Client: The target is a DUF2293 domain-containing protein from Hyphomicrobiales: MSKFTYDIAAEHIRRKHPGCPDFVVHYFATEIATRSWQRASLGKAVGITMQNYLRHYMTDYDGLLLSGLGRKEARARVQPLVHAMLAIWKREPTLHTDRLGDDAHGRAGISNDPE

The starting binder is a 75-residue minibinder: NEEEEEFEEKMEGRYNKMMDQAVSEKFGKSLGEATEEEFDDAFEDVKELFEFADNKSIAALYRQYKKKRRELFGQ

Predicted structure:
């Protein structure tokens, strides 16, 4: 059984999910720090917490359950959206510095890399 | 209708929990103890939790903000 401090959880989220807004980091770190974790690393605890939040509040997952879908099917239906949202949080929030290091030699593939 | 009422009740529960949490963490108070300025500052933070929300959820968020502001401050 593990407990993680707020500071360690917040630092992990900021490092691994630099696109995550500040209050969202606070919200997740608080939730993680108030809970005891069974056989979970910090990275697993962060992943569980973020995915549970996104699934329940940023998709129609609960509506699908109410309509009669099973949990496995409902999760499968919303998972692409959850992964897309997580990919946004994995990117840097400041875009102007990222473009300054890339010259304009016509390298179009960079803008299309999936996350 | 009943589906819209259930959606609004769910959003009200989420809003009140998130606002109470924001006010508690920022100002060490319960939501009912916040000043108008503290309430509005907490709301700016809560909006970050709705980064990926659809337009229906965003509209409901602002309805809850206005409703709760009236309840607490008469405005």
């Amino acid at each position: 059984m593990s407990k993680f401090t707020y500071d360690i959880a917040a630092e992990h989220i900021r490092r691994k999910h630099p696109g995550c807004p500040d209050f969202v980091v606070h919200y997740f770190a608080t939730e993680i720090a108030t809970r005891s974790w069974q056989r979970a690393s910090l990275g697993k605890a962060v992943g569980i917490t973020m995915q549970n939040y996104l699934r329940h509040y940023m998709t129609d997952y609960d509506g699908l359950l109410l309509s009669g879908l099973g949990r496995k099917e409902a999760r499968a239906r919303v998972q692409p959206l959850v992964h897309a949202m997580l990919a946004i949080w994995k990117r840097e929030p400041t875009l102007h510095t990222d473009r300054l290091g890339d010259d304009a030699h016509g390298r179009a593939g960079i803008s299309n890399d999936p996350e | 209708n009943e589906e819209e009422e259930e959606f609004e009740e769910k959003m009200e529960g989420r809003y009140n929990k998130m606002m109470d949490q924001a006010v508690s963490e920022k100002f060490g108070k319960s939501l009912g103890e916040a000043t108008e300025e503290e309430f509005d500052d907490a709301f700016e933070d809560v909006k970050e939790l709705f980064e990926f929300a659809d337009n229906k959820s965003i509209a409901a968020l602002y309805r809850q903000y206005k409703k709760k502001r009236r309840e607490l401050f008469g405005q």

Consultant: All structures and outcomes here are computed, and none has been measured experimentally.

Client: Is the binder variant p.Glu51Lys+p.Phe52Tyr expected to bind less well than the starting design, our first reference?

Consultant: Yes, far weaker binding is predicted. In the binder's loop, Glu51 hydrogen-bonds to target Trp89, while Phe52 nestles among target Leu54, Met58, Met85, Ile88 and Trp89. The variant cannot be placed reliably. Lysine cannot accept that bond, and tyrosine brings a hydroxyl to a greasy patch, so either could be responsible.

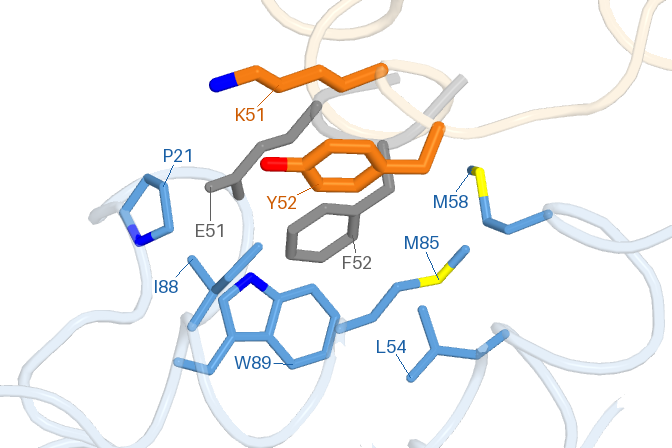
p.Glu51Lys+p.Phe52Tyr near target Met58, Ile88 and Trp89, with old side chains gray, new ones orange and target residues blue. Each close-up shows one of several predicted models, with close polar atoms joined by dashes; the discussion ignores those that don't recur across predictions.

Client: Quick sanity check on p.Phe52Met: gain, loss, or wash?

Consultant: A large predicted loss, with no dependable binding pose. Methionine is hydrophobic too, so greasiness alone seems insufficient. The patch probably suits phenylalanine's flat, rigid ring.

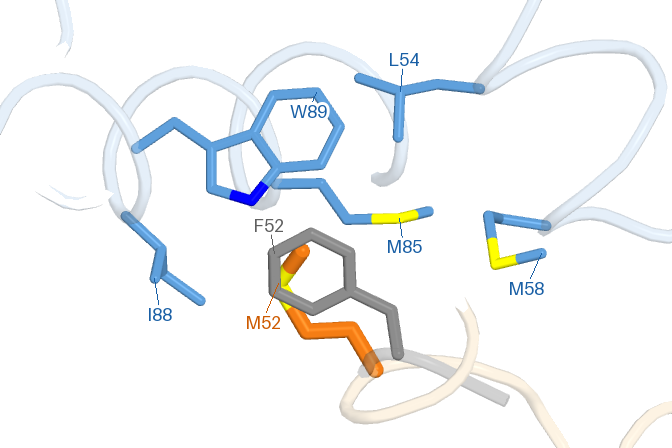
p.Phe52Met beside target Leu54, Met58, Met85, Ile88 and Trp89.

Client: Does p.Gln21Glu+p.Ala22Arg+p.Leu49His+p.Phe52Leu strengthen or weaken the modelled complex?

Consultant: It weakens it greatly in the prediction, leaving the pose uncertain. In the reference, binder Gln21 meets target Tyr27, Ala22 meets Phe23, and Leu49 lies against Phe23, Val24, Tyr27 and Tyr53. Adding charge and polarity there while removing the Phe52 ring offers several inseparable explanations.

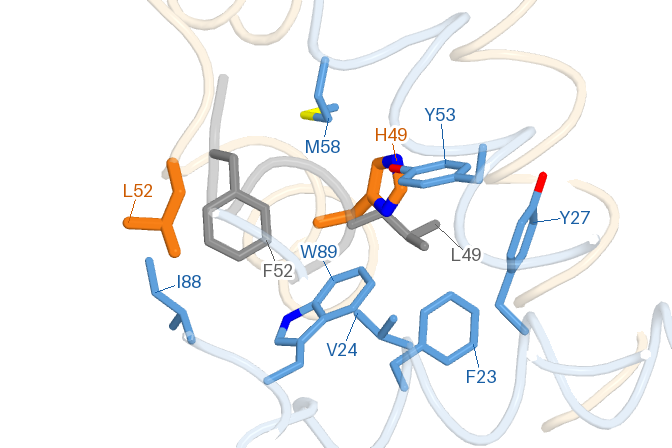
p.Leu49His and p.Phe52Leu, laid onto the reference pose, near target Phe23, Tyr53 and Trp89.

Client: Assess whether p.Gly13Phe+p.Phe52Tyr damages predicted binding.

Consultant: It does; predicted binding suffers badly, and no convincing complex emerges. Gly13, in the binder's first helix, has no steady target contact to lose. Suspicion falls on Tyr52, although the added bulk at 13 could also matter.

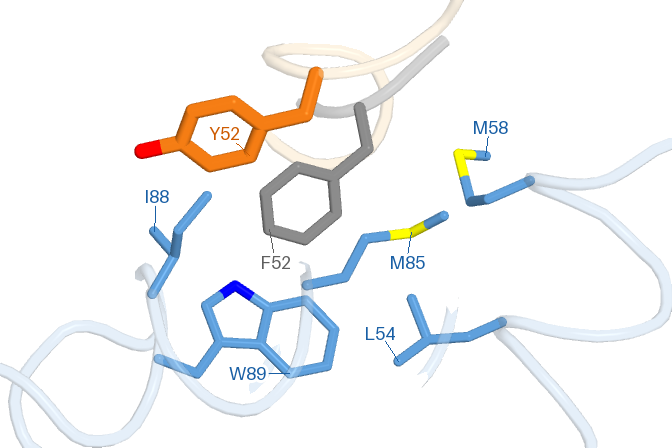
p.Phe52Tyr, laid onto the reference pose, among target Met58, Met85 and Trp89.

Client: Is complex formation favoured or disfavoured by p.Glu6Leu?

Consultant: Strongly favoured, according to the prediction, and this becomes the reference. Neither residue at this first-helix position touches the target consistently, so contacts don't explain the gain. Leucine might stabilize the helix or suit nearby target Leu66 better than a charge does.

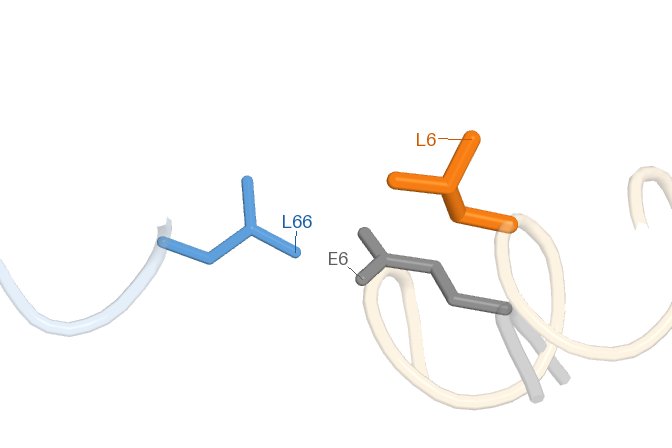
p.Glu6Leu with target Leu66.

Client: Is p.Arg14Lys+p.Ser57Val predicted to be worse at binding than the reference?

Consultant: No, it's predicted to be better, and both mutations carry forward. Binder Lys14 keeps arginine's contact with target Tyr57 and adds a hydrogen bond to Tyr27. In the third helix, Val57 grazes target Tyr57 and Met58, where serine made no lasting contact. Binder Lys10 also gains a bond to the target's His56 backbone, while Val46 and Phe50 reach Phe23 and Met58. The fit appears snugger, but neither mutation can claim sole credit.

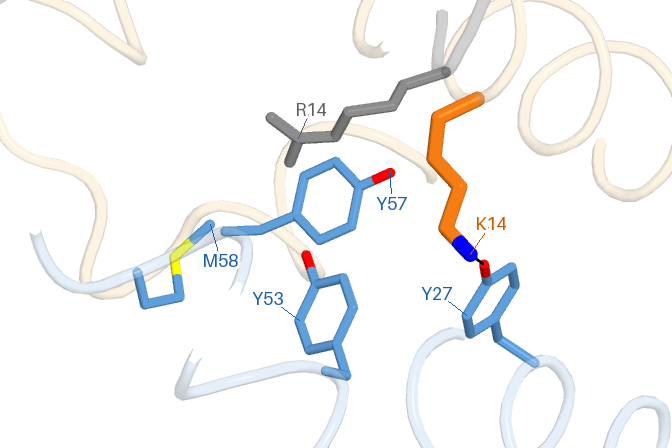
p.Arg14Lys near target Tyr27, Tyr53, Tyr57 and Met58.

Client: Would p.Phe7Ile be expected to bind less well than the reference?

Consultant: No, comparable binding is expected, and Phe7 stays. Neither side chain steadily engages the target from this first-helix position. Binder Leu6 gains contact with target Asp62, while Lys14 loses its bond to Tyr27 and Met18 leaves Tyr53, apparently with little net effect.

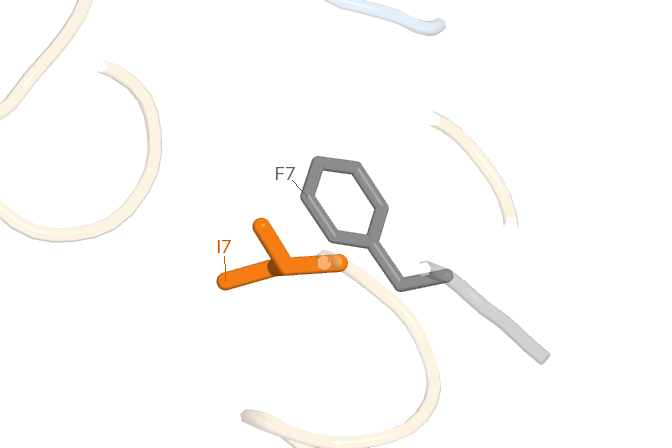
p.Phe7Ile, with no target residue close enough to draw.

Client: Quick sanity check on p.Met11Tyr: gain, loss, or wash?

Consultant: A predicted loss, so it is set aside. Both residues rest against target Tyr57 from the binder's first helix, so the contacts offer no clear cause. Perhaps the stiffer ring fits this particular pose less comfortably.

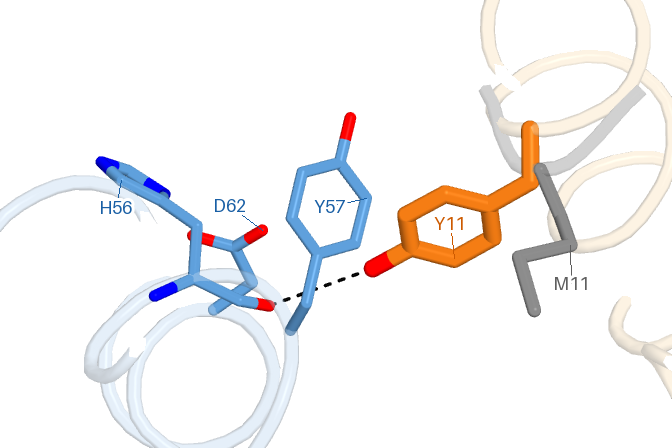
p.Met11Tyr near target His56, Tyr57 and Asp62.

Client: Does p.Leu49Ala+p.Ala53Ser strengthen or weaken the predicted complex?

Consultant: It weakens the modelled complex severely, and no reliable pose remains. Alanine cannot fill the space that Leu49, on the binder's second helix, occupies against target Phe23, Val24, Tyr27 and Tyr53. Serine also makes the loop's contact site for target Met58 more polar. Both plausibly erode hydrophobic contact.

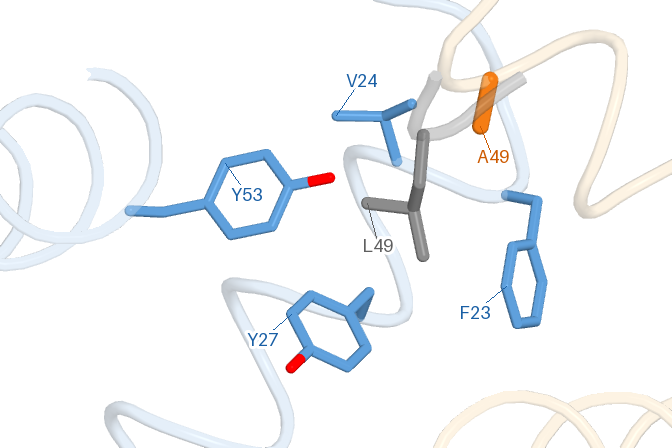
p.Leu49Ala, laid onto the reference pose, facing target Phe23, Val24, Tyr27 and Tyr53.

Client: Assess whether p.Lys14Gly+p.Asp45Val+p.Glu48Phe+p.Val57Leu damages modelled binding.

Consultant: It does; computed binding drops sharply, with no trustworthy placement. Glycine removes the binder side chain serving target Tyr27 and Tyr57. Binder Asp45 and Glu48 border target Phe23, and phenylalanine cannot reproduce Glu48's hydrogen bond to that backbone. Leu57 adds bulk near target Met58. The blame cannot be apportioned.

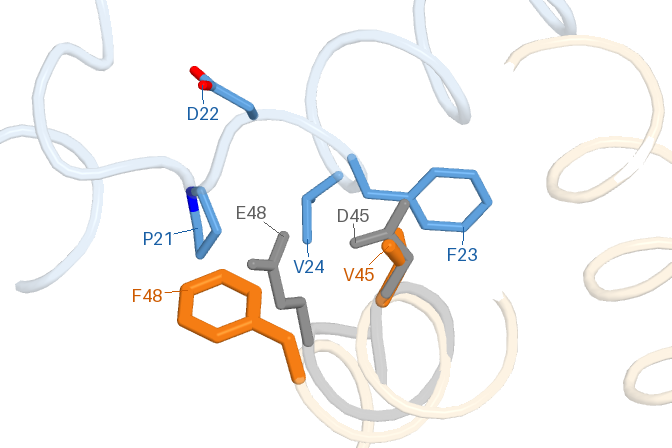
p.Asp45Val and p.Glu48Phe, laid onto the reference pose, beside target Pro21, Asp22, Phe23 and Val24.

Client: Is complex formation favoured or disfavoured by p.Lys14Ser+p.Ala53Gly?

Consultant: Heavily disfavoured in the prediction, which settles on no clear pose. Serine probably lacks lysine's reach to target Tyr27 and Tyr57. Glycine removes the methyl touching target Met58 and may loosen the binder's loop.

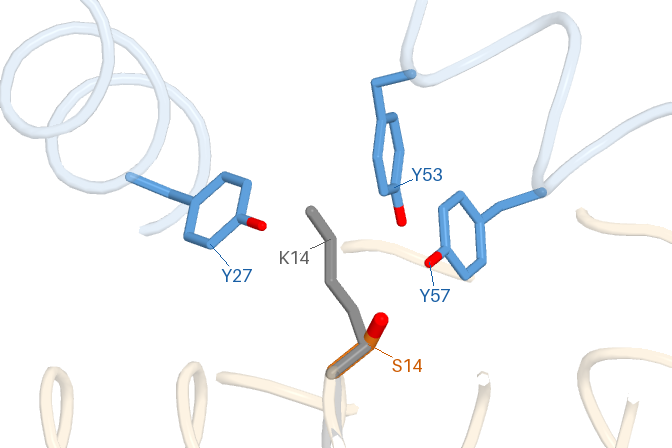
p.Lys14Ser, laid onto the reference pose, near target Tyr27, Tyr53 and Tyr57.

Client: Is p.Glu3Leu+p.Phe52Tyr expected to be worse at binding than the reference?

Consultant: Yes, it's predicted to be far worse, without a credible pose. Binder Glu3 touches target Leu66 and sits near the like-charged Asp60, so leucine looks chemically reasonable. Tyr52 has now accompanied large losses with different partners, which implicates it without isolating it.

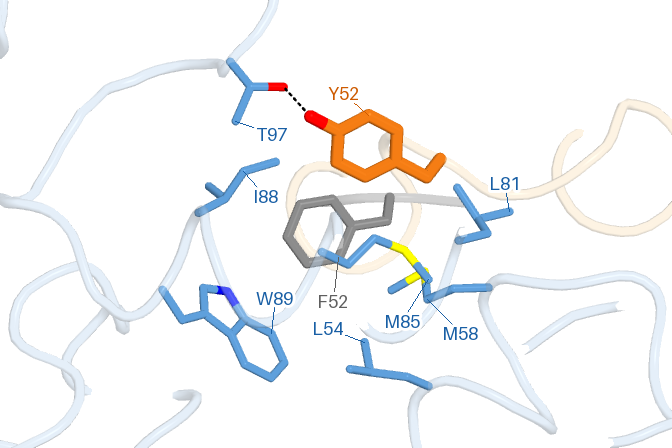
p.Phe52Tyr near target Leu54, Met58, Met85, Ile88 and Trp89.

Client: Is p.Glu51Ala predicted to bind less well than the reference?

Consultant: No, comparable binding is predicted, and the reference stands. Alanine gives up the hydrogen bond to target Trp89 and makes no replacement contact. That bond seems dispensable, casting further suspicion on Tyr52 in the first variant.

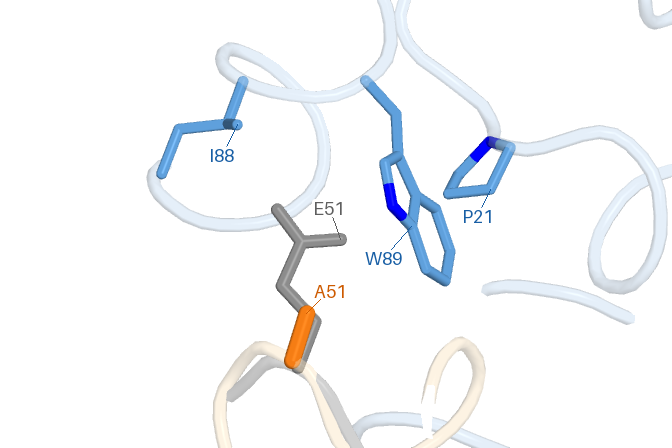
p.Glu51Ala near target Pro21, Ile88 and Trp89.

Client: Quick sanity check on p.Met11Tyr+p.Met18Leu+p.Glu25Ala+p.Leu61Tyr: gain, loss, or wash?

Consultant: A predicted gain, making this the reference. The pose shifts, and binder Tyr11 now hydrogen-bonds to the backbone of target Thr59 and Asp62. Binder Leu18 meets target Tyr53, Tyr57 and Met58, where methionine met Tyr27 and Tyr53. Ala25 settles against target Phe23 and His26, whereas glutamate only brushed His26. In the binder's third helix, Tyr61 bonds to the target's Tyr57 backbone, which leucine's side chain cannot do.

Binder Lys10 loses its salt bridge to target Asp62 and its hold on His56 and Tyr57, while Glu3 and Phe7 reach Ser67 and Gly63. Since Tyr11 alone was unfavourable, its value probably depends on the accompanying mutations and the new pose.

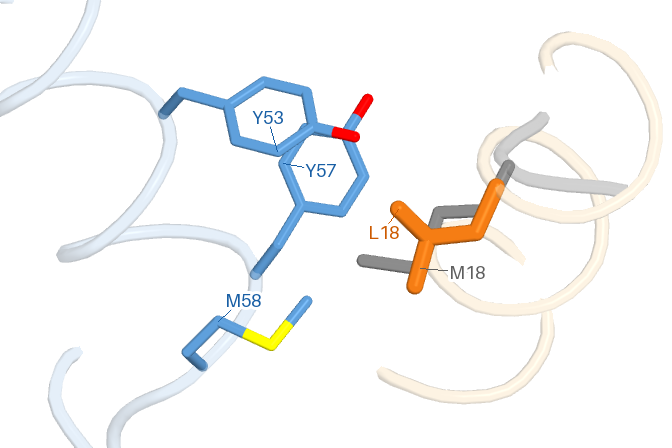
p.Met18Leu, with the old binder laid onto the new pose, beside target Tyr53, Tyr57 and Met58.

Client: Does p.Tyr11Trp+p.Gln21Tyr+p.Phe50Tyr+p.Asp54Tyr strengthen or weaken the modelled complex?

Consultant: It weakens it drastically in the prediction, and the pose is unresolved. Tryptophan lacks Tyr11's hydroxyl. Binder Gln21 fits among target Phe23, Tyr27 and Tyr53, hydrogen-bonding to the last; Phe50 touches target Met58, and Asp54 pairs with its backbone. Enlarging them all may overcrowd the interface.

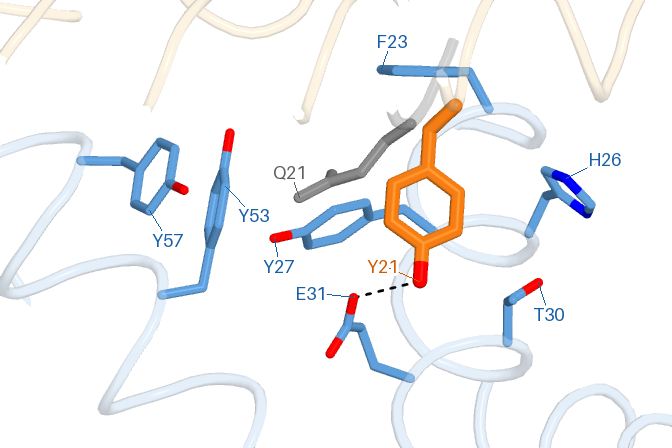
p.Gln21Tyr near target Phe23, His26, Tyr27 and Tyr53.

Client: Assess whether p.Lys14Tyr damages computed binding.

Consultant: It does; expected binding suffers greatly, with no well-defined complex. In the current pose, binder Lys14 runs along target His56 and Tyr57, bonds to the His56 backbone and forms a salt bridge with Asp62. Tyrosine has neither the charge nor the flexibility this site appears to need.

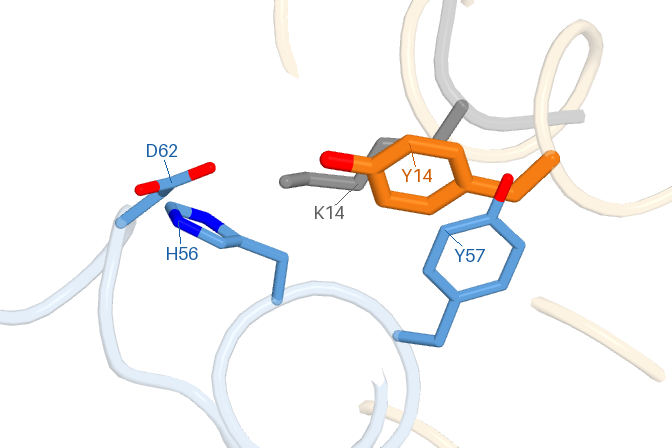
p.Lys14Tyr beside target His56, Tyr57 and Asp62.

Client: Is complex formation favoured or disfavoured by p.Glu3Asp+p.Lys10Gln+p.Ala25Gly+p.Tyr61Phe?

Consultant: Strongly disfavoured, as modelled. The shorter binder Asp3 loses target Ser67, and Gln10 stays against target Asp62 without a complementary charge. Gly25 loses target Phe23 and only skims His26, while Phe61 lacks the hydroxyl for bonding to Tyr57. Binder Tyr11 also lets go of Asp62. Several small losses may be adding up.

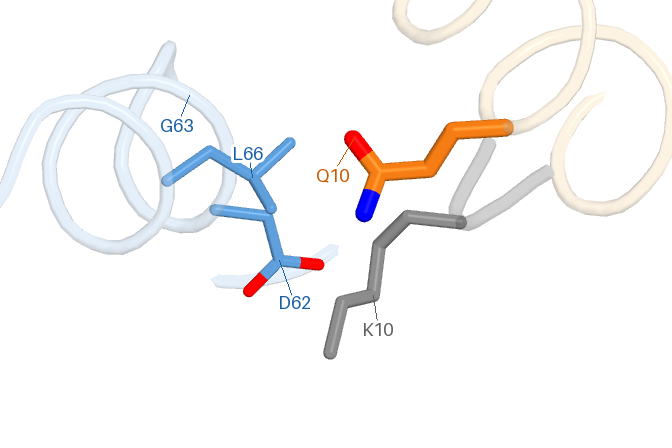
p.Lys10Gln near target Asp62, Gly63 and Leu66.

Client: Is p.Phe52Gln+p.Ala53Leu predicted to be worse at binding than the reference?

Consultant: Yes, much worse by prediction. In this pose binder Phe52 touches only target Ile88, as does Gln52, and Leu53 extends beyond target Met58 to Leu81 and Met85. Yet binder Glu3, Leu6 and Lys10 lose target Ser67, Leu66 and Asp62. The altered loop may tilt the first helix away, so extra local contact need not help.

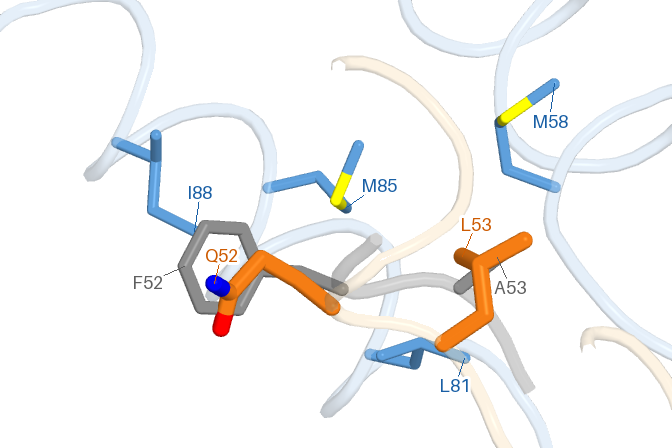
p.Phe52Gln+p.Ala53Leu, with the old binder laid onto the new pose, near target Met58, Leu81, Met85 and Ile88.

Client: Would p.Leu18Met+p.Gln21Ala be expected to bind less well than the reference?

Consultant: Yes, far weaker binding is expected. Binder Met18 trades target Tyr57 and Met58 for Phe23 and Tyr27, keeping Tyr53. Ala21 retains only target Tyr27 and forfeits the bond to Tyr53. Binder Tyr11 and Lys14 also lose contacts with target Asp62, and Lys17 leaves Tyr57, suggesting that this pair helps seat the whole helix.

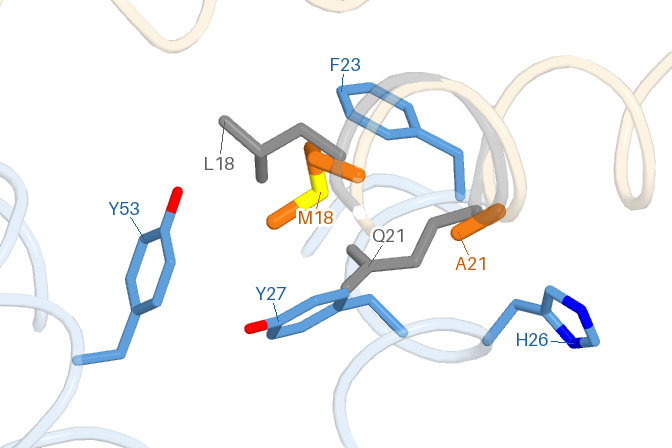
p.Leu18Met+p.Gln21Ala, with the old binder laid onto the new pose, near target Phe23, His26, Tyr27 and Tyr53.

Client: Which design comes out best overall?

Consultant: The one carrying p.Glu6Leu+p.Met11Tyr+p.Arg14Lys+p.Met18Leu+p.Glu25Ala+p.Ser57Val+p.Leu61Tyr, which is predicted to bind far better than the start, with a confidently modelled interface: NEEEELFEEKYEGKYNKLMDQAVSAKFGKSLGEATEEEFDDAFEDVKELFEFADNKVIAAYYRQYKKKRRELFGQ

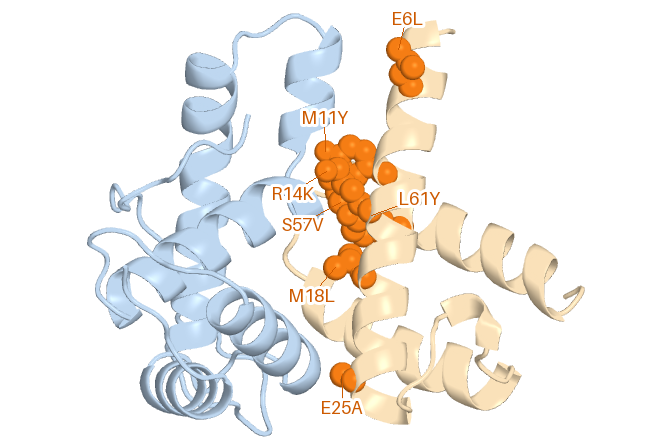
The final complex, with the target pale blue, the binder pale orange and side chains that differ from the start as orange spheres.

Client: What does this target want from a binder?

Consultant: The predictions favour close, mostly hydrophobic cover over target Phe23, Tyr53, Tyr57 and Met58. Binder Leu18 and Leu49 supply much of it, alongside Gln21 with its hydrogen bond, small alanines at 22, 25 and 53, and Val57. They favour phenylalanine at binder 52, beside target Ile88, and leucine over glutamate at 6, which finally rests on target Leu66.

Around target His56 to Asp62, they favour polar partners: a long, positive Lys14 for Asp62, and tyrosines at binder 11 and 61 to bond with the backbone. Many of these preferences rest on combined mutations, and Tyr11 is favourable only in company.

The clearest things to avoid are methionine at binder 52 and tyrosine at 14. Combinations that otherwise replace Phe52, shrink Leu49, Lys14 or Gln21, or crowd the interface with larger rings are also disfavoured. Binder positions 7 and 51 appear more forgiving, at least before the pose shifts.